# Side-chain substitutions in a nanobody designed against dihydroneopterin aldolase

A protein surface rich in glutamate is difficult to bind, because covering a carboxylate strips away water whose hydrogen bonds must be replaced. The site considered here, on 7,8-dihydroneopterin aldolase from a Tissierellia bacterium, posed this problem: its helices carried glutamates beside small hydrophobic patches, bordered by loops bearing both acidic and basic residues. All structures and effects on binding described below were computed, not measured.

Target sequence: MDKLIIKDMRLYGYHGVFEQEKQEGQPFLLQAELWIDKRNTTEENLETTVNYAACYEEIKEVFARPYMLLENLSLAMIEALFAYDERIKEVCITVEKLRPPVAGDLGSLGVVLCRQRKSISL

Starting nanobody (VHH): QVQLVESGGGLVQAGGSLRLSCAASGITVEDSISAWYRQDPGKQRALVARIYLGGFARYDDSVKGRFTISRDNAKNTVHLQMNSLKPEDTAVYYCNAYDADDMELYWGQGTQVTVSS

This is the structural model for those sequences.
């Protein structure tokens, strides 16, 4: 099973529960790790692999709508990726606020959410 | 058993309209991410429109402003309203749905759309 990595996705968004976050927004840093099953193909053309540029577009599409909880944003991204390509078997999404409105000397604040398809029935 | 059944395809003149329907059983479209794809002979299926769990939609650039994807939760059906049809829209159209409960992707059998000049 191949692993696809999309690192350092820098996106500006309005996610969060605080009024400042909803009105002004902030920069976010995202990472996606996708585990892909390619066993059903022996051909070597680009059509036989998961298009990671399309996966990035799915992530951006979901990210464009504000969510109050980063866990819900992350789950929505995972579900969009699973809906996009059935060869994607597991996804881990990292979403970090780069300017979180919390007291203290904090570089970032975020979540990591991982999901696997329910493909194992035995 | 999950089943998706497309209907509403057919022959139409350029400039006309069709409404495709994707009736679901065994899953709930309200809780699914659903999409319409098209397939041209000898090519892979290509995304036409997708509707996400929040109700927002994404469209291929070639159909923006002409096609609308929607859900009818009462009938457990996803629709594709196809307006201002062009001969280039001729293809077999497939629906699919991702069910969040079993985390699987399901496909229909397709419906032919033919747009004459």
């Amino acid at each position: 099973m191949d692993k696809l990595i999309i690192k350092d996705m820098r996106l500006y968004g309005y996610h969060g529960v605080f009024e400042q976050e909803k009105q002004e927004g902030q920069p976010f840093l995202l990472q996606a790790e996708l585990w892909i099953d390619k066993r059903n193909t022996t051909e070597e053309n680009l059509e036989t692999t998961v298009n990671y540029a399309a996966c990035y577009e799915e992530i951006k599409e979901v990210f464009a709508r504000p969510y109050m909880l980063l866990e819900n944003l992350s789950l929505a991204m995972i579900e969009a990726l699973f809906a996009y390509d059935e060869r994607i078997k597991e996804v881990c999404i990292t979403v970090e606020k780069l300017r979180p409105p919390v007291a203290g000397d904090l570089g970032s604040l975020g979540v990591v959410l991982c999901r696997q398809r329910k493909s194992i029935s035995l | 058993q999950v089943q998706l059944v497309e209907s509403g395809g057919g022959l139409v003149q350029a400039g006309g309209s069709l409404r495709l329907s994707c009736a679901a059983s065994g899953i709930t479209v309200e809780d699914s991410i659903s999409a319409w794809y098209r397939q041209d002979p000898g090519k892979q299926r290509a995304l036409v429109a997708r509707i996400y769990l929040g109700g927002f939609a994404r469209y291929d650039d070639s159909v923006k402003g002409r096609f609308t994807i929607s859900r009818d939760n009462a009938k457990n059906t996803v629709h594709l309203q196809m307006n201002s049809l062009k001969p280039e829209d001729t293809a077999v159209y497939y629906c699919n749905a991702y069910d969040a409960d079993d985390m699987e992707l399901y496909w229909g059998q397709g419906t032919q759309v033919t747009v004459s000049s």

Residues are numbered sequentially along each chain, not by an antibody scheme. In the starting model, the binder's CDR2 lay against the target helix carrying Glu58 and Glu61, while CDR1 and CDR3 met the helix carrying Glu79, Phe82 and Ala83. CDR3 also reached the target loop at Arg117 and Lys118, and framework Gln44 touched the target's Glu47. Each variant was compared with the parent sequence, meaning the best design up to that point.

## 1. A100S

A100S, in CDR3, was predicted to improve binding. The binder's Ala100 had only grazed the target's Glu79, whereas serine formed a hydrogen bond with it, probably giving the carboxylate a partner for little added bulk. Binder Tyr52 also gained packing against target Val62. The variant became the parent sequence.

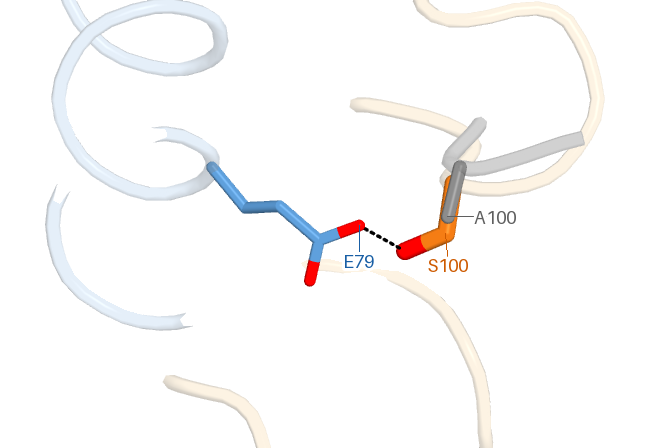
A100S beside target Glu79, with the old side chain in gray, the new one in orange and the target in blue. Dashes in these pictures mark polar contacts in a single prediction; the text counts only contacts that most of the models share.

## 2. L105I

Predicted affinity rose with L105I, also in CDR3. In the parent sequence, leucine packed only against the target's Ala83, while isoleucine also reached Asp85 and Glu86 in the following loop. Branching nearer the backbone may have suited the end of this helix. Binder Tyr98 additionally gained a hydrogen bond to target Glu79, and the substitution was carried forward.

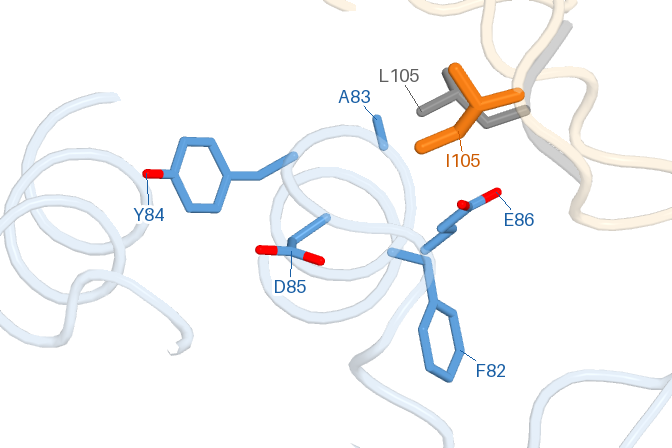
L105I with target residues Phe82 to Glu86.

## 3. Y52S

The CDR2 substitution Y52S was predicted to destabilize the complex severely. Tyr52 had hydrogen-bonded to the target's Glu58 and packed against Glu58, Glu61, Val62 and Ala80, bridging two helices. With serine, no reliable binding arrangement emerged. A hydroxyl without the ring presumably could neither reach as far nor fill the space.

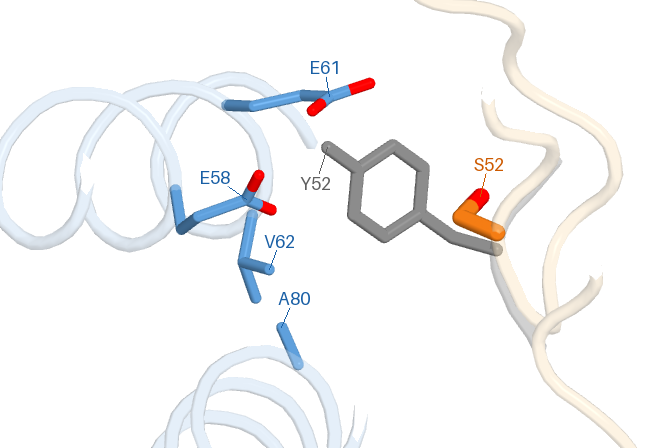
Y52S with target Glu58, Glu61, Val62 and Ala80.

## 4. R50Y

Predicted affinity fell sharply with R50Y, in CDR2. The salt bridge from Arg50 to the target's Glu58 gave way to marginal tyrosine contacts with Glu58, Ala83 and Tyr84. The binder's Tyr52 and Phe56 also lost some packing, suggesting that the neutral ring both left the acid less well compensated and unsettled the loop.

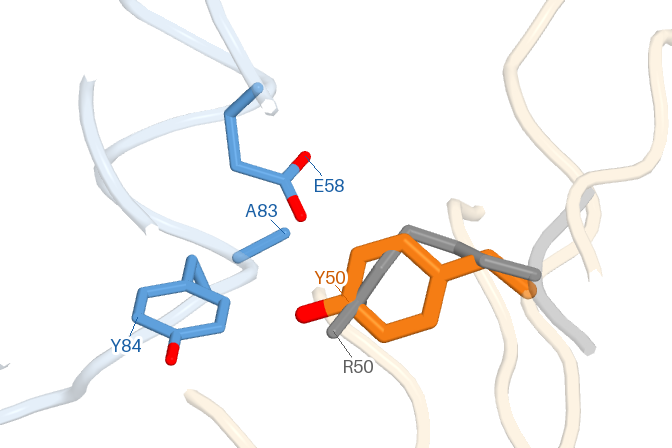
R50Y with target Glu58, Ala83 and Tyr84.

## 5. S100G

S100G was predicted to impair binding. Glycine gave up the CDR3 serine's hydrogen bond to the target's Glu79 and, like the original alanine, scarcely reached that residue. This supported a role for the hydroxyl, although added backbone flexibility may also have contributed.

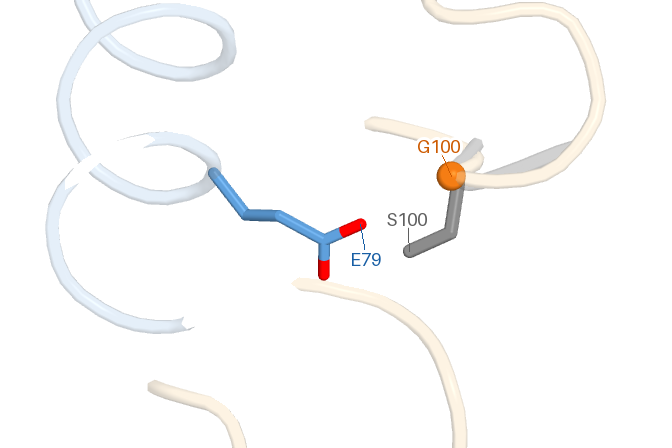
S100G beside target Glu79.

## 6. L53E

L53E, in CDR2, was predicted to be harmless, but brought no gain and was not retained. Leu53 had packed against the target's Glu79, whereas glutamate made no persistent target contact, perhaps avoiding the like charge. Binder Ser100 also lost its hydrogen bond to Glu79. The contacts did not explain why these losses were tolerated.

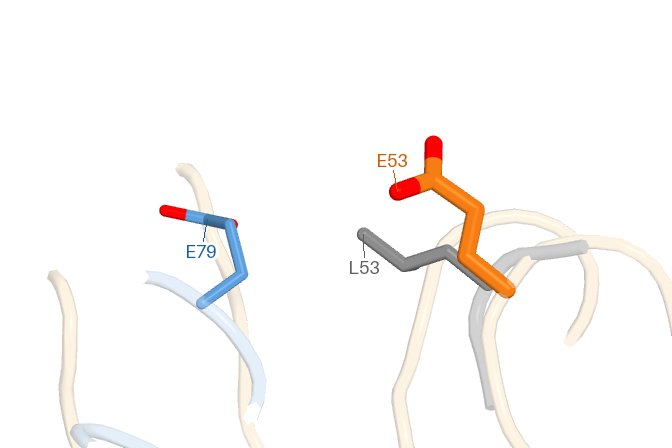
L53E beside target Glu79.

## 7. L53I

Predicted affinity was essentially unchanged by L53I, and leucine was kept. Isoleucine only brushed the target's Glu79, and the hydrogen bond from binder Tyr98 to that residue disappeared. Together with the preceding variant, this suggested that packing from position 53 contributed little.

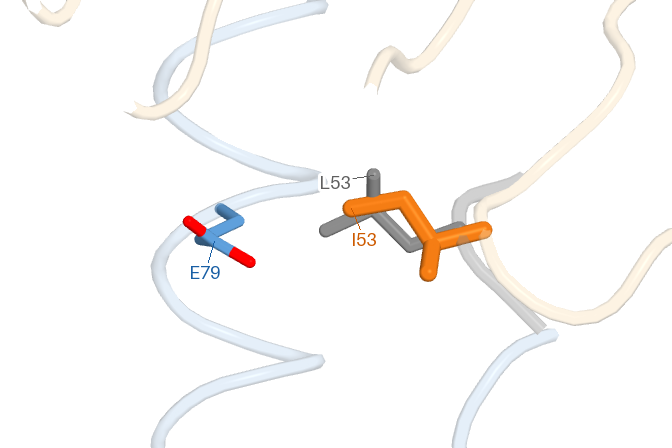
L53I beside target Glu79.

## 8. F56L

F56L was predicted to destabilize the complex. The CDR2 phenylalanine had rested against the target's Glu61, Val62 and Arg65, but leucine kept only a faint contact with Glu61. A broad ring probably covered valine and the aliphatic parts of the charged side chains in a way that the smaller leucine could not.

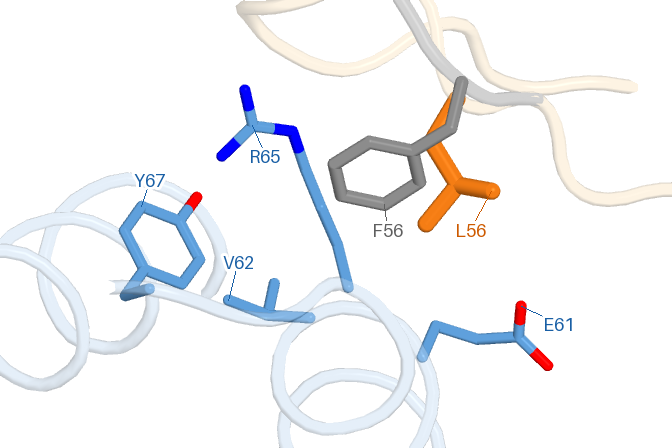
F56L with target Glu61, Val62, Arg65 and Tyr67.

## 9. E104Q

The CDR3 substitution E104Q was predicted to be helpful. Glu104 had made no lasting target contact, whereas glutamine hydrogen-bonded to the backbone of the target's Lys118 and packed against Ile120. An amide can donate a hydrogen bond, unlike a carboxylate, and removing a negative charge may also have eased the approach to an acidic site. This variant became the parent sequence.

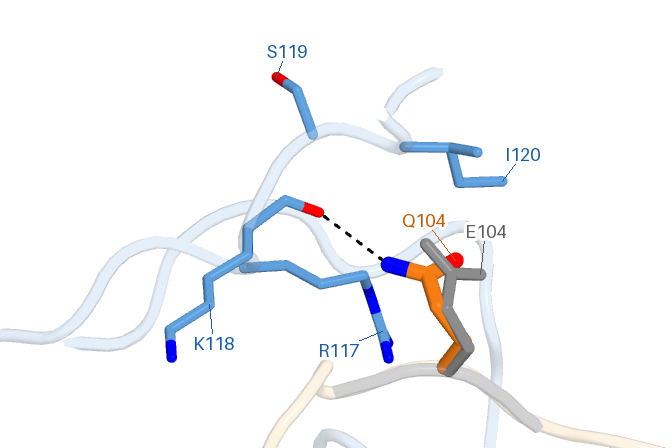
E104Q with the target loop from Arg117 to Ile120.

## 10. D102S

D102S was predicted to leave binding much the same and was not adopted. At this CDR3 position, aspartate and serine alike made only glancing contact with the target's Lys118. The nearby opposite charges apparently contributed little, and removing an acid from CDR3 was not in itself an advantage.

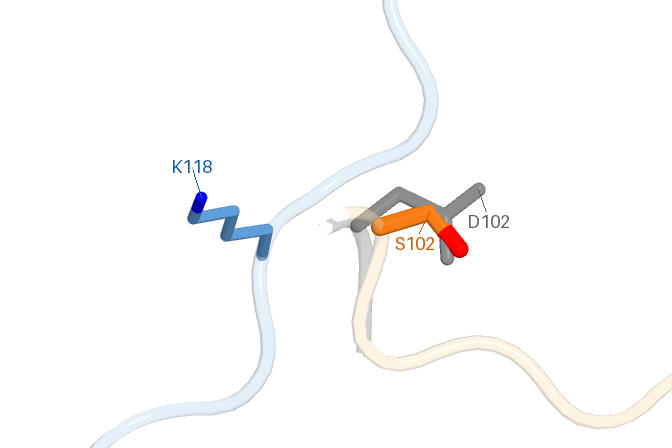
D102S beside target Lys118.

## 11. I33V

Shortening a CDR1 side chain through I33V was predicted to be harmful. Isoleucine had packed against the target's Glu79 and Ala83, while valine retained only Ala83. Binder Tyr98 also lost its hydrogen bond to Glu79. The extra carbon of isoleucine probably completed the packing around this glutamate.

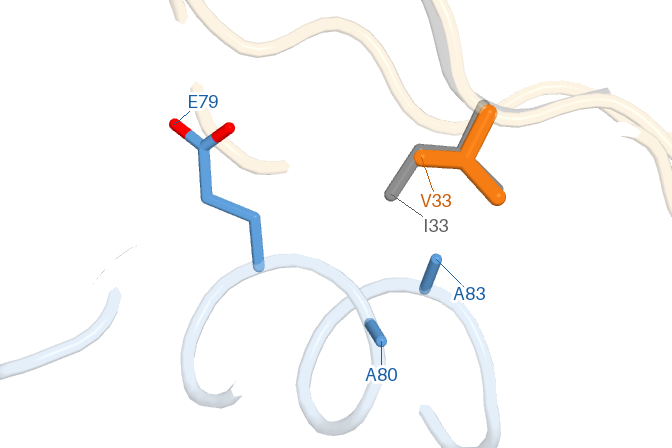
I33V with target Glu79, Ala80 and Ala83.

## 12. Y52D

Y52D was predicted to impair binding. Aspartate formed a salt bridge with the target's Arg65, but forfeited the tyrosine's hydrogen bond to Glu58 and its packing across the helices. Binder Phe56 lost contact with target Glu61 and Val62, as did binder Gln44 with target Glu47. The ion pair may explain why the penalty was milder than with serine, but it did not appear to replace the ring.

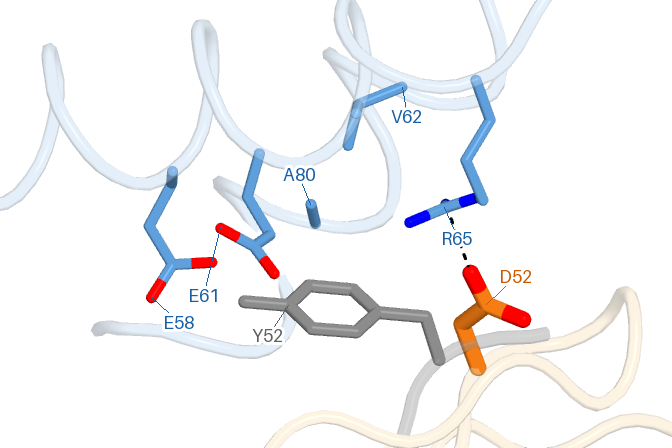
Y52D with target Glu58, Glu61, Val62, Arg65 and Ala80.

## 13. F56W

With F56W, predicted affinity neither rose nor fell appreciably, so phenylalanine remained. Tryptophan preserved the packing against the target's Glu61, Val62 and Arg65, although binder Tyr52 lost contact with Val62. Set beside the leucine variant, this suggested that an aromatic face mattered here and that enlarging it added nothing.

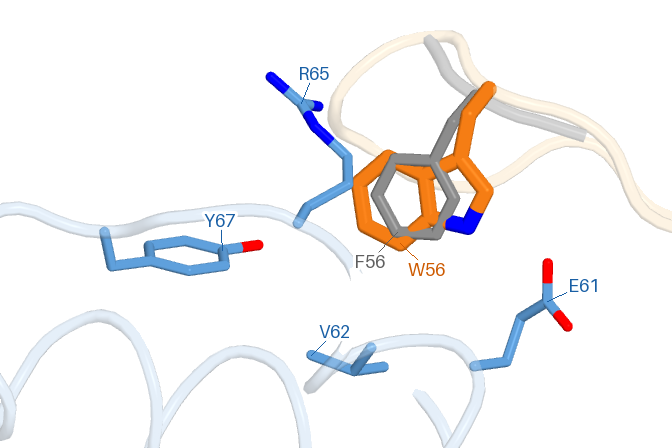
F56W with target Glu61, Val62, Arg65 and Tyr67.

## 14. S100Y

Predicted affinity fell with S100Y. Tyrosine packed against the target's Glu79 instead of hydrogen-bonding to it, and binder Leu53 lost its own contact with that residue. The ring probably carried the hydroxyl too far out, leaving serine as the only residue tried here that combined small size with a well-placed donor.

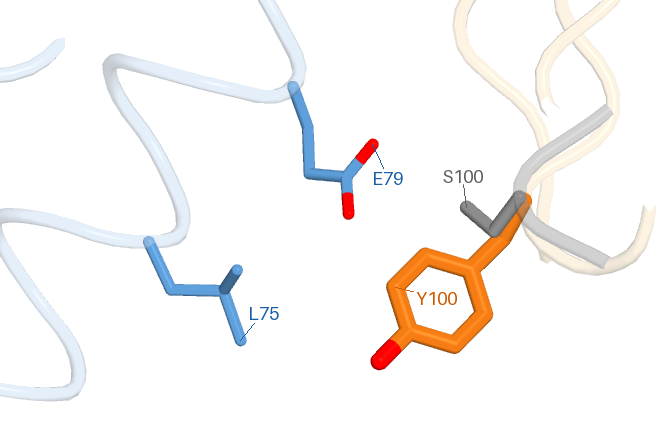
S100Y with target Leu75 and Glu79.

## 15. D101E

D101E, in CDR3, was predicted to be neutral and was not carried forward. Both aspartate and glutamate made a backbone hydrogen bond to the target's Lys118. Because the interaction ran through the main chain, a longer side chain presumably made little difference.

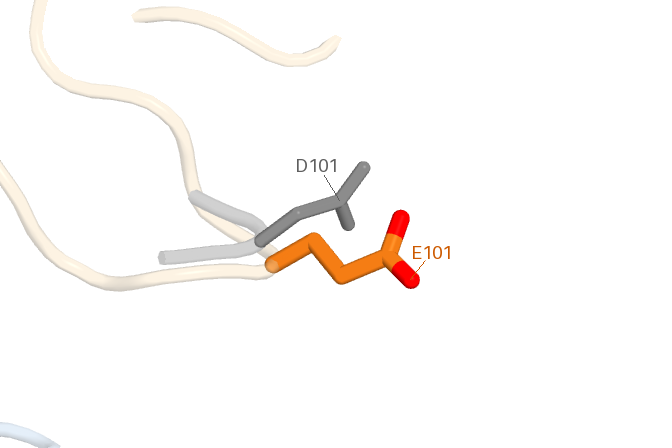
D101E, with no target residue near enough to be drawn.

## 16. Y98W

Y98W was predicted to be very harmful. In CDR3, Tyr98 had hydrogen-bonded to the target's Glu79 while packing against Glu79, Phe82 and Ala83. The tryptophan variant could not be placed on the target with confidence. Its bulkier ring, which lacks the hydroxyl, may have been unable to reproduce that fit.

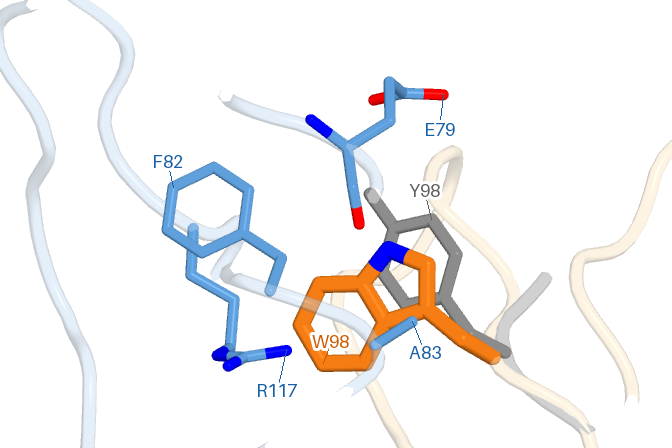
Y98W laid onto the parent sequence's pose, with target Glu79, Phe82, Ala83 and Arg117.

## 17. Y98F

Y98F was predicted to destabilize the complex greatly. Phenylalanine still packed against the target's Phe82 and Ala83, but lost both the hydrogen bond and the packing with Glu79, as binder Leu53 lost its contact there too. Only the hydroxyl had been removed, which implicated that group. Its hydrogen bond was unlikely to be the whole explanation, however, since L53I had lost the same bond without evident cost.

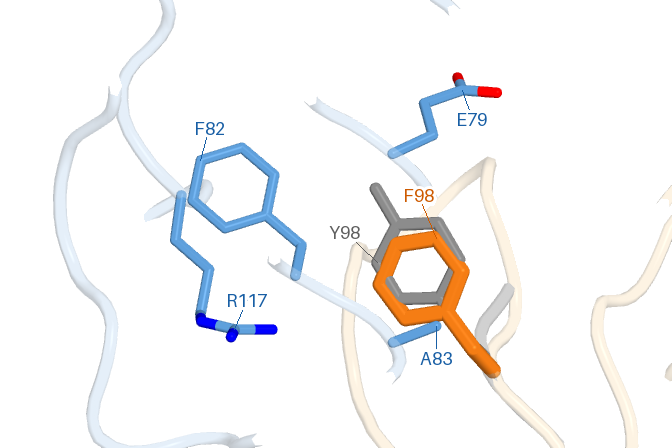
Y98F with target Glu79, Phe82, Ala83 and Arg117.

## 18. I105T

I105T was predicted to impair binding. Threonine kept the CDR3 contact with the target's Glu86 but no longer packed against Ala83 or Asp85, and binder Tyr52 lost contact with target Val62. Since threonine also branches near the backbone, isoleucine's advantage probably required its length and nonpolar surface as well as its shape.

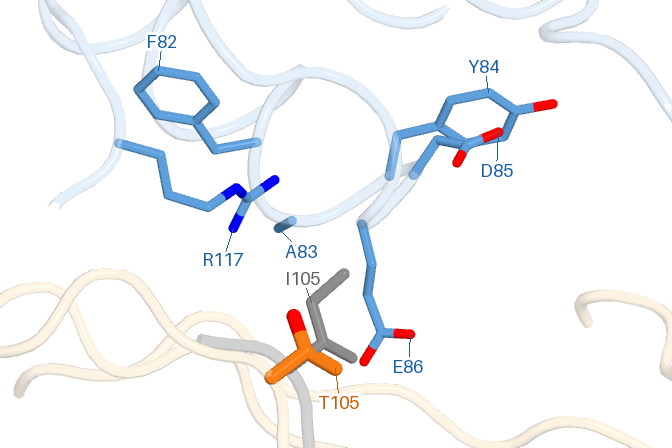
I105T with target residues Phe82 to Glu86 and Arg117.

## The final design and the preferences of the site

The best design carried A100S/E104Q/L105I, all in CDR3. It was predicted to bind far better than the starting nanobody, and its interface was modelled with confidence.

Final sequence: QVQLVESGGGLVQAGGSLRLSCAASGITVEDSISAWYRQDPGKQRALVARIYLGGFARYDDSVKGRFTISRDNAKNTVHLQMNSLKPEDTAVYYCNAYDSDDMQIYWGQGTQVTVSS

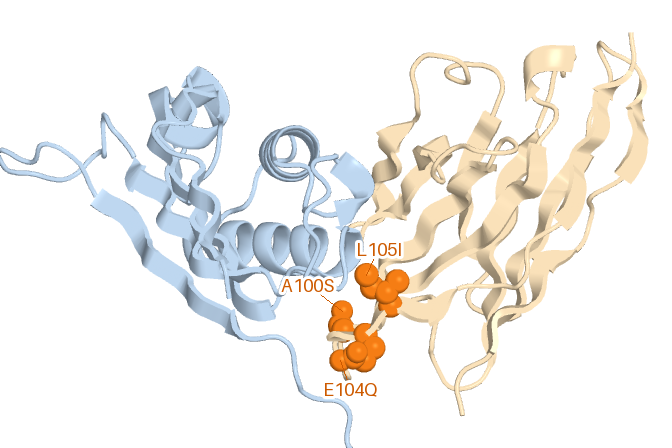
The final complex, with the target in pale blue, the binder in pale orange and the side chains that differ from the start as orange spheres.

The predictions favored a binder that offered hydrogen-bond donors or positive charge to the target's glutamates while covering the adjacent nonpolar surface. Target Glu58 was met by the binder's Arg50, Tyr52 and Arg58, the last of which was never varied. Target Glu79 was served by Tyr98 and a small donor, Ser100. The tyrosines and Arg50 were the most sensitive residues tested, and binder position 98 accepted neither phenylalanine nor tryptophan.

Around this core, the models preferred an aromatic ring at binder position 56 for target Glu61, Val62 and Arg65, and isoleucine at positions 33 and 105 near target Ala83. The target's Lys118 loop was engaged by a neutral amide at binder position 104, alongside backbone hydrogen bonds from Asp101 and the unvaried Met103. Binder positions 53, 101 and 102 tolerated the substitutions tried. The predictions argued against shrinking the packing side chains, placing a bulky residue at position 100, removing the charge of Arg50, or trading the ring of Tyr52 for a salt bridge.